# Designing an antibody against a DUF882 domain-containing protein

Target sequence: MQLSPHFSLAEMTASDTAHRIGDANQPGPVEIAALKTLCERVLEPIRAHFGQPVHVNSGYRSPGTNAAVGSADTSQHRRGEAADIEIAGVSNAVLARWIRDHLVFDQLILEAHHAGDPNSGWVHVSFRQGRARKSVLTMTLGSHGARYAAGINP

Starting antibody, with heavy (H:) and light (L:) chains each numbered sequentially: VH: QVHLVQSGAEVKEPGSSVTVSCKASGGSFGIDAFSWVRQAPGQGLEWMGGIILFEDAITSAQRFQGRVTFTADESTTTVYMDLSSLRSDDTAVYYCARREQKFVDYRRVYTGNFFDSWGQGTLVTVSS VL: EIVMTQSPATLSLSSGERATLSCRASRSILILLAWYQQKPGQAPRLLIYDASTLETGFSARFAGSGSGTEFTLTISSLQSEDSAIYYCQQGYSSSSLTFGQGTKVEIK

Here is the predicted structure of the unmutated complex.
Amino acid sequence: MQLSPHFSLAEMTASDTAHRIGDANQPGPVEIAALKTLCERVLEPIRAHFGQPVHVNSGYRSPGTNAAVGSADTSQHRRGEAADIEIAGVSNAVLARWIRDHLVFDQLILEAHHAGDPNSGWVHVSFRQGRARKSVLTMTLGSHGARYAAGINP
Amino acid sequence: QVHLVQSGAEVKEPGSSVTVSCKASGGSFGIDAFSWVRQAPGQGLEWMGGIILFEDAITSAQRFQGRVTFTADESTTTVYMDLSSLRSDDTAVYYCARREQKFVDYRRVYTGNFFDSWGQGTLVTVSS
Amino acid sequence: EIVMTQSPATLSLSSGERATLSCRASRSILILLAWYQQKPGQAPRLLIYDASTLETGFSARFAGSGSGTEFTLTISSLQSEDSAIYYCQQGYSSSSLTFGQGTKVEIK
């Protein structure tokens, strides 16, 4: 099933974790509608701008899959509103800054970033119809654990 | 190796509040998740809720919502549980427990909702 | 709320016997089940996670199995140090984690 010209339901629900735990990771109609909106409003513009396939590390997570990755039940992945993405040949910092400057989104996080390595981590982006917080964070992993800072710092 | 050391036993009056601390050492404090589990004398284990530091998320079991607060202090690598409006049936050993969160090559792995480290327990006795 | 039910309440066996403990979930939890061992006066210890994966530091005498709603913990040759209370715990509902009521294992 195609959600948008370049994004399928299969890739937005693919999960090695779901497979390991025997979870079908199947969204309902509400989550499918949210995934379509995310693909149309966020992922397609990203792909169009960078001219390359967007790799979706994680999209929708069912309750079991979300629990298995240790994420809170309130995660936007649970609602089909979020994706963790990367693009080969584009640093995650560059990707995140472009999204910050050009798109409407609810939350944008440059996750698991190591200072001095702009390709580390991944980009978490979410969209929710009727709520565009435009929250921008960088989560850096260091010797003392995770630290969040406002904005994108390469 | 993660070590969890809790504050000492407390004796409380009904209607009062208690704070139990849990100091973590030897681990990755800022990316782990911490929970509180209590055990009344001669009874089983009851999950109360906790904090996922990586996600800045707090969850309380519905039974304790409105009475329990979970906080963390990164500078001292300590998590806290505050339980208010104490009653005699809150007499229990309170454990802090850790759920490891791991990242390997830009990915999250081996997280789950299972507690791989436990504090020694803190007995809270509420006078009847 | 997912209710976890353990049986039997108490299991009294001789040293060297095979112990079988059961845990049932009120709904499917896939494989998201842990077993804990608790000895008197001690905190619980994680024994098995994801239904069948043995935690480091425990003998291969312990084995877990099951999925969905039915789970089993087996101790192949019961030793005196295995006397404890065993709890199962579902990890499926992240906002409502629940434990079984426990099975006490004792040596005759």

The structures and binding effects below may be plausible, but all are computed rather than measured.

## Step 1: L:isoleucine 31 to phenylalanine, L:serine 94 to glutamate, L:serine 95 to tryptophan

How do bulkier light-chain loops fare?

Prediction: They are expected to hurt badly. In the parent sequence, L:Ile31 rests against Ile21 and L:Ser95 hydrogen-bonds to Asp73 (unprefixed residues are the target's). The variant cannot be placed reliably, so the cause is unclear.

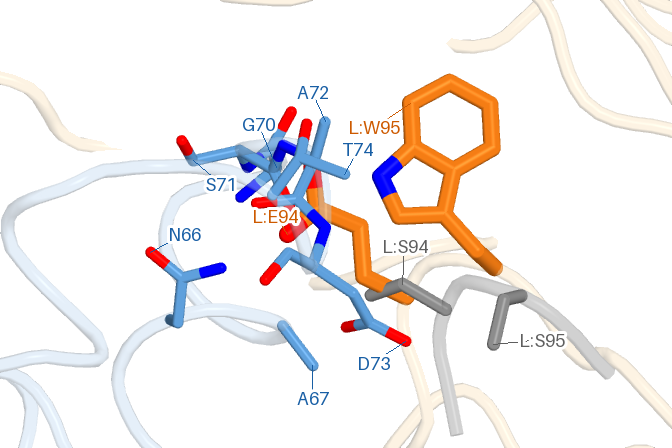
Glutamate at L:94 and tryptophan at L:95, overlaid on the parent's pose near Ser71 and Asp73, with old side chains gray, new ones orange and target residues blue. In every panel, a dashed line is a polar contact in that particular model; the text follows the consensus of the predictions, so the two can differ.

## Step 2: H:glycine 112 to tryptophan, L:isoleucine 31 to leucine, L:serine 94 to tyrosine

What about new aromatics in both CDR3 loops, plus a CDR-L1 swap?

Prediction: This is predicted to impair binding severely, and no trustworthy pose emerges. H:Gly112 makes a backbone hydrogen bond with Ala68, where tryptophan may lack room, though any of the changes could be responsible.

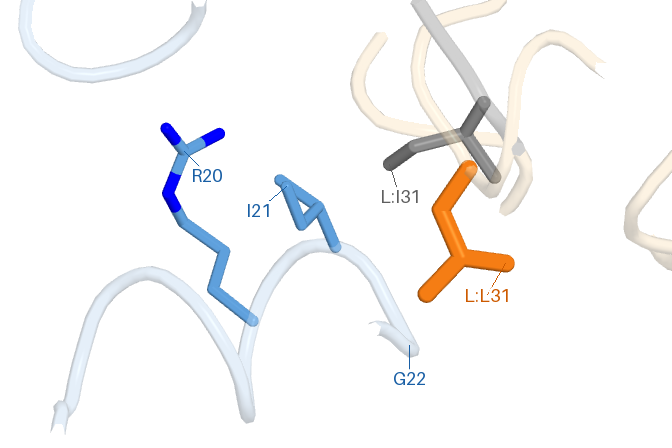
Leucine at L:31 beside Arg20 and Ile21.

## Step 3: H:arginine 99 to lysine, L:glycine 91 to proline, L:tyrosine 92 to serine

What follows from shortening two CDR3 side chains and adding a proline?

Prediction: The trio is predicted to be very harmful. Lysine loses the arginine's hydrogen bond to the Gly70 backbone, perhaps for lack of reach, and serine gives up the ring's packing on Pro63 and Gly64. Proline, like glycine, only grazes Ala67.

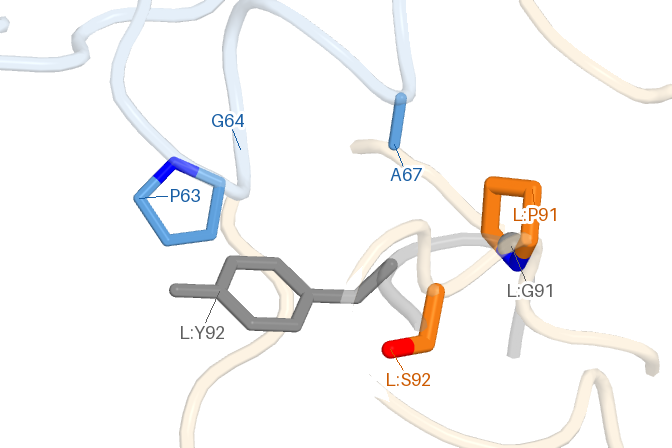
Serine at L:92 and proline at L:91 near Pro63, Gly64 and Ala67.

## Step 4: H:asparagine 113 to proline

Does stiffening CDR-H3 matter?

Prediction: It is predicted to be harmless, with no clear benefit. Either residue just brushes Ala67. Although H:Tyr110 gains packing on Ala68 and L:Ser94 on Ala67, the parent sequence stays.

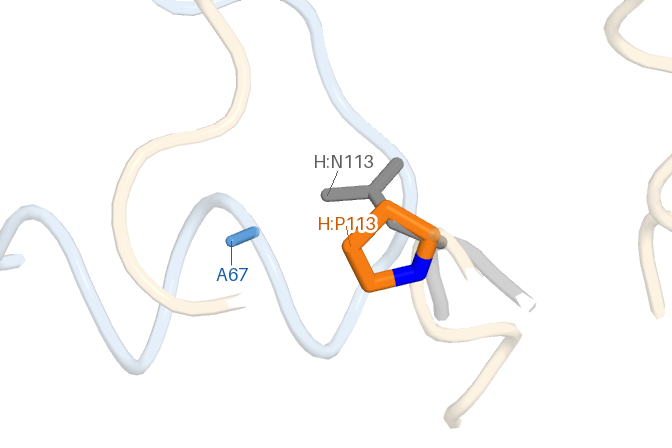
Proline at H:113 beside Ala67.

## Step 5: L:leucine 32 to lysine, L:glycine 91 to arginine, L:tyrosine 92 to arginine

How does positive charge suit the light chain?

Prediction: A large loss of binding is expected, and the pose becomes uncertain. In the parent sequence, L:Leu32 and L:Tyr92 cover Ile21, Pro63, Gly64 and Ala68, a largely nonpolar patch that probably accommodates charge poorly.

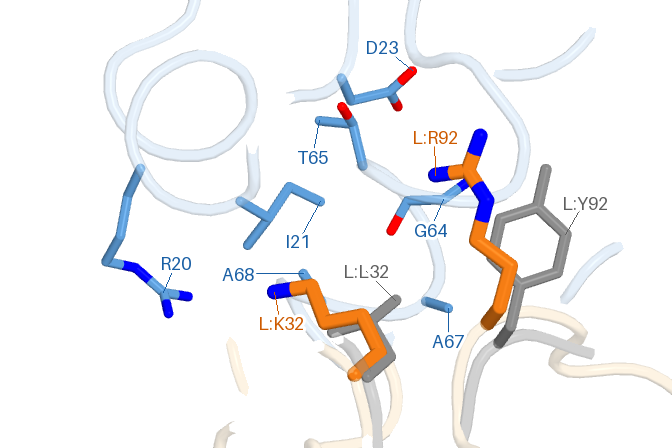
Lysine at L:32 and arginine at L:92, overlaid on the parent's pose near Ile21, Gly64 and Ala68.

## Step 6: H:glycine 30 to proline, H:arginine 108 to aspartate, L:tyrosine 92 to tryptophan

What does a CDR-H3 charge reversal do alongside two new rings?

Prediction: The combination is expected to hurt. Proline gains packing on Ala146, and tryptophan keeps Pro63 and Gly64 covered. Aspartate, however, loses the arginine's hydrogen bond to the Val69 backbone and sits near Asp84, suggesting repulsion. The H:Glu74 salt bridge to Arg147 also disappears.

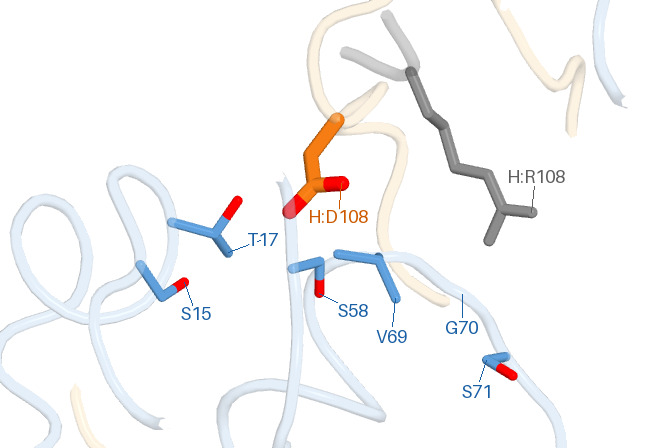
Aspartate at H:108 near Val69, Gly70 and Ser71.

## Step 7: H:glycine 30 to aspartate, L:isoleucine 31 to valine, L:leucine 32 to phenylalanine

What happens when both CDR1 loops change?

Prediction: Binding is predicted to be greatly impaired. Both original light-chain residues pack against Ile21, and resizing them may spoil that fit. Without a dependable pose, the aspartate near Ala146 remains a suspect too.

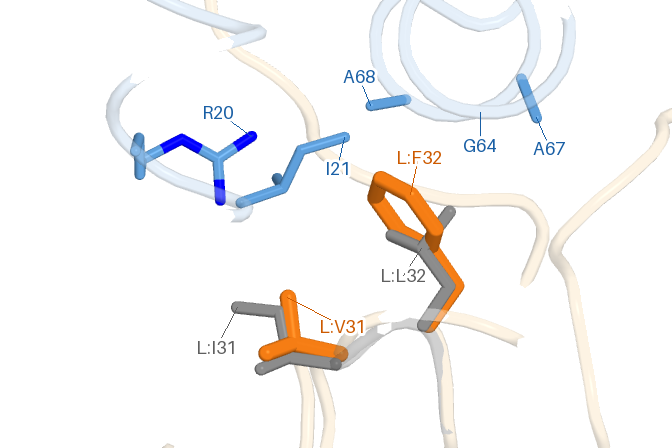
Phenylalanine at L:32 and valine at L:31, overlaid on the parent's pose near Ile21 and Ala68.

## Step 8: H:glycine 30 to valine, H:asparagine 113 to proline, L:serine 94 to phenylalanine

How do three nonpolar replacements fare?

Prediction: They are expected to help, and become part of the parent sequence. Valine reaches Tyr148, and phenylalanine lies across Gly70, Ser71 and Ala72, which serine scarcely engaged. H:Ser28 gains a hydrogen bond to the Ala146 backbone, while H:Phe54 loses its bond to Tyr148 and H:Glu74 its salt bridge. Proline alone was neutral, so the added packing is a plausible explanation.

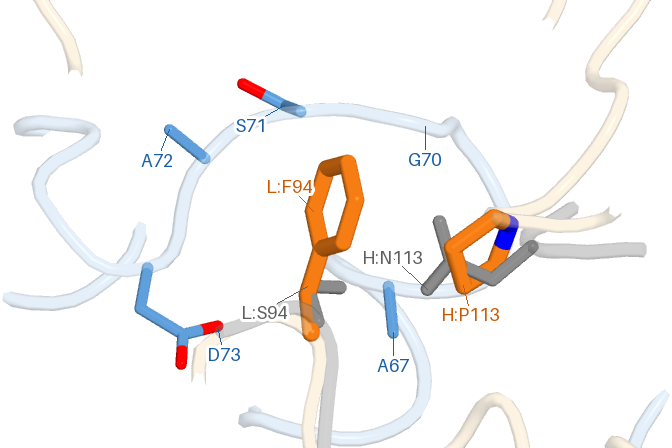
Phenylalanine at L:94 and proline at H:113 near Ala67, Gly70 and Ala72.

## Step 9: H:alanine 57 to leucine, H:tyrosine 106 to serine, H:threonine 111 to tyrosine

What comes of redistributing bulk across CDR-H2 and CDR-H3?

Prediction: This is expected to hurt greatly, and no convincing pose is found. H:Tyr106 hydrogen-bonds to His114 and packs against it, Ser120 and Leu141, a span serine probably cannot cover. The enlarged residues, previously marginal contacts, could also crowd the interface.

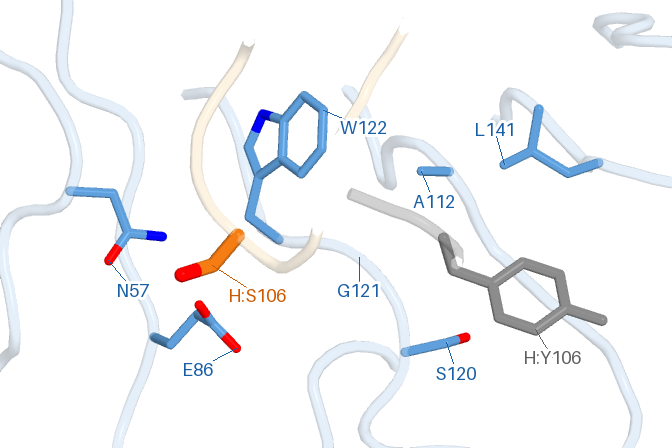
Serine at H:106, overlaid on the parent's pose near Ser120, Trp122 and Leu141.

## Step 10: H:tyrosine 106 to arginine

How does a long, charged side chain compare here?

Prediction: It is predicted to be harmful. Arginine forms a salt bridge with Glu86 and a hydrogen bond to the Asn119 backbone, but abandons the tyrosine's partners. Some CDR-H1 and CDR-H2 packing also goes. The new polar bonds apparently do not repay those losses.

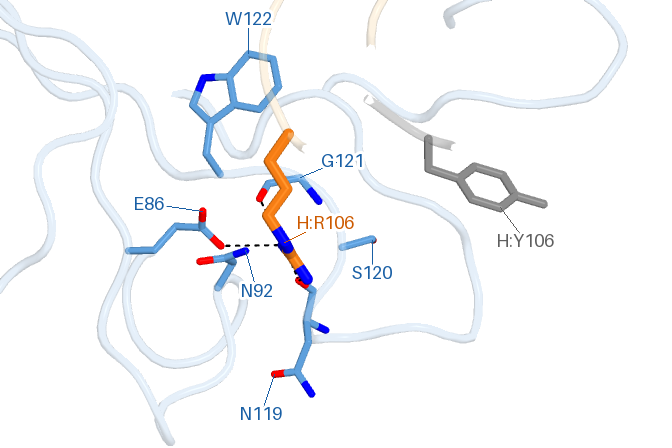
Arginine at H:106 near Glu86 and Asn119, with the old binder overlaid on the new pose.

## Step 11: L:tyrosine 92 to phenylalanine

Does this CDR-L3 hydroxyl matter?

Prediction: Removing it is expected to make no real difference. Both rings rest on Gly64, suggesting that the ring supplies the contact. The parent sequence keeps tyrosine.

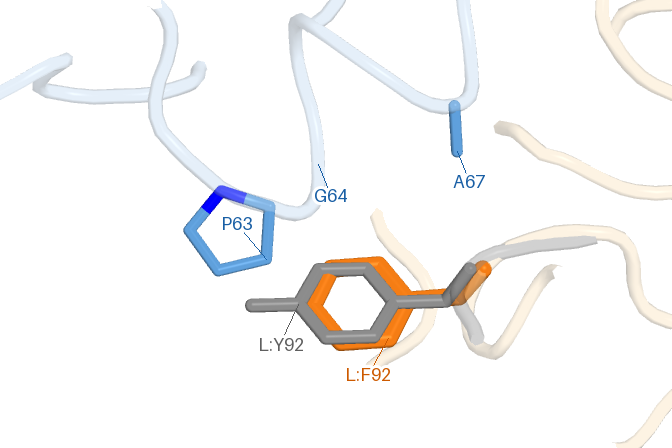
Phenylalanine at L:92 near Pro63 and Gly64.

## Step 12: H:phenylalanine 54 to glycine, H:aspartate 116 to histidine, L:serine 95 to aspartate

What about removing a CDR-H2 ring while changing charges in both CDR3 loops?

Prediction: The set is predicted to improve binding and is carried forward. Glycine surrenders packing on Ile109, Leu137 and Tyr148, and H:116 makes no lasting target contact either way. Aspartate trades serine's hydrogen bonds to Asp73 for packing beside that like charge. H:Pro113 settles onto Ala67, but the contacts hardly explain the gain.

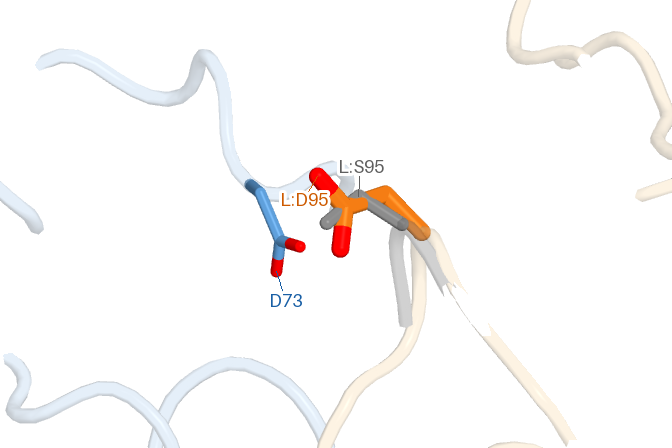
Aspartate at L:95 beside Asp73.

## Step 13: H:proline 113 to leucine

What does a larger, more flexible side chain do here?

Prediction: The change is predicted to be neutral. Leucine keeps the Ala67 packing and adds Gly70, yet the extra contact brings no clear advantage. Proline stays.

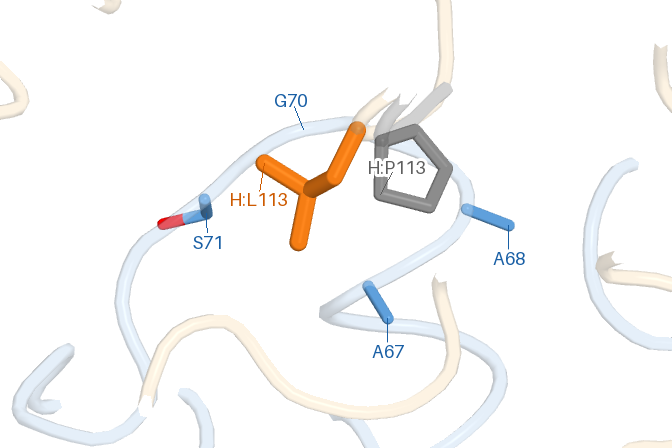
Leucine at H:113 near Ala67 and Gly70.

## Step 14: H:glycine 112 to aspartate, H:proline 113 to asparagine, L:aspartate 95 to serine

How do two reversions combine with a new CDR-H3 acid?

Prediction: Together they are predicted to impair binding sharply. Serine regains its hydrogen bonds to Asp73, but asparagine loosens the Ala67 contact and the new aspartate only skims Ala67, Ala68 and Gly70. H:Tyr106 loses its bond to His114, and H:Arg108 leaves Trp122. Replacing glycine may distort the loop, although no step isolates that change.

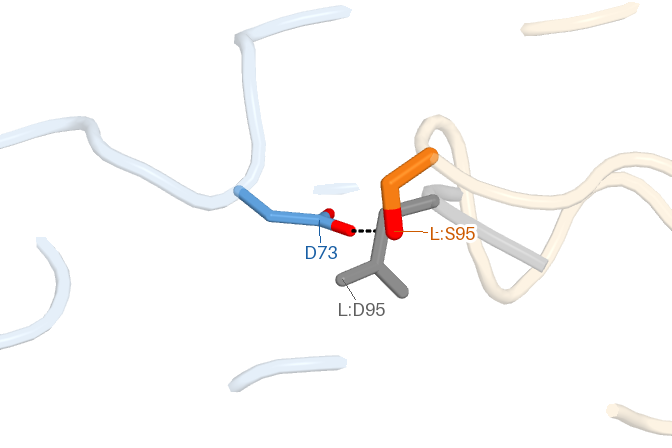
Serine at L:95 beside Asp73.

## Step 15: H:phenylalanine 114 to tyrosine

What does adding a hydroxyl in CDR-H3 do?

Prediction: It is predicted to be helpful, and is kept. Neither ring touches the target consistently, and H:Arg99 loses its hydrogen bond to Gly70. The contacts do not explain the benefit, which might come from the loop's own shape.

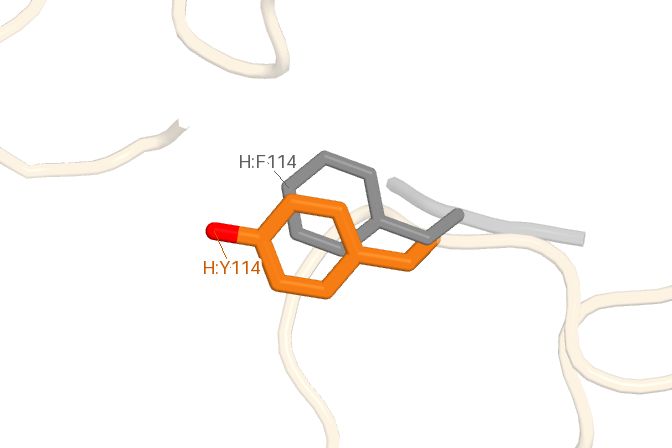
Tyrosine at H:114, with no target residue close enough to draw.

## The resulting design

The best design combines steps 8, 12 and 15. Its modelled interface is confident, and it is predicted to bind far better than the starting antibody.

Final sequence: VH: QVHLVQSGAEVKEPGSSVTVSCKASGGSFVIDAFSWVRQAPGQGLEWMGGIILGEDAITSAQRFQGRVTFTADESTTTVYMDLSSLRSDDTAVYYCARREQKFVDYRRVYTGPYFHSWGQGTLVTVSS VL: EIVMTQSPATLSLSSGERATLSCRASRSILILLAWYQQKPGQAPRLLIYDASTLETGFSARFAGSGSGTEFTLTISSLQSEDSAIYYCQQGYSFDSLTFGQGTKVEIK

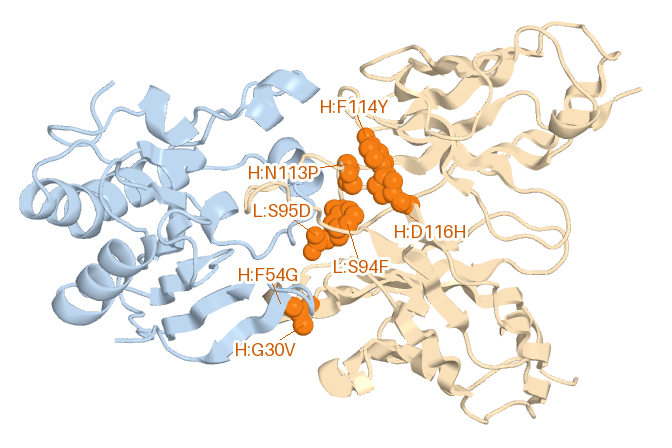
The final complex, with the target pale blue, the binder pale orange and changed side chains as orange spheres.

## What this target wants

The predictions favor nonpolar coverage of the target's helices: aliphatic L:Leu30, L:Ile31 and L:Leu32 around Ile21, a tyrosine or phenylalanine ring at L:92 over Gly64, and L:Phe94 against Ala67 and Gly70. H:113 accepts proline or leucine.

Across the interface, the favored design places H:Val30 and H:Ile31 on Ala146 and Tyr148, H:Phe103 on Trp122 and Leu141, and H:Tyr110 against Thr17, Arg20 and Ala68. H:106 prefers tyrosine, reaching His114, and so does H:114 despite lacking direct contact. Polar anchors include H:Glu55 to Ser71, H:Arg99 to the Val69 backbone and H:Arg107 to Glu86.

The predictions argue against trading H:Tyr106 for arginine, even to gain a salt bridge. More tentatively, since these changes came in groups, they discourage altering L:Ile31 or L:Leu32, replacing H:Gly112, shortening H:Arg99, putting an acid at H:108, or giving L:92 a small or charged side chain.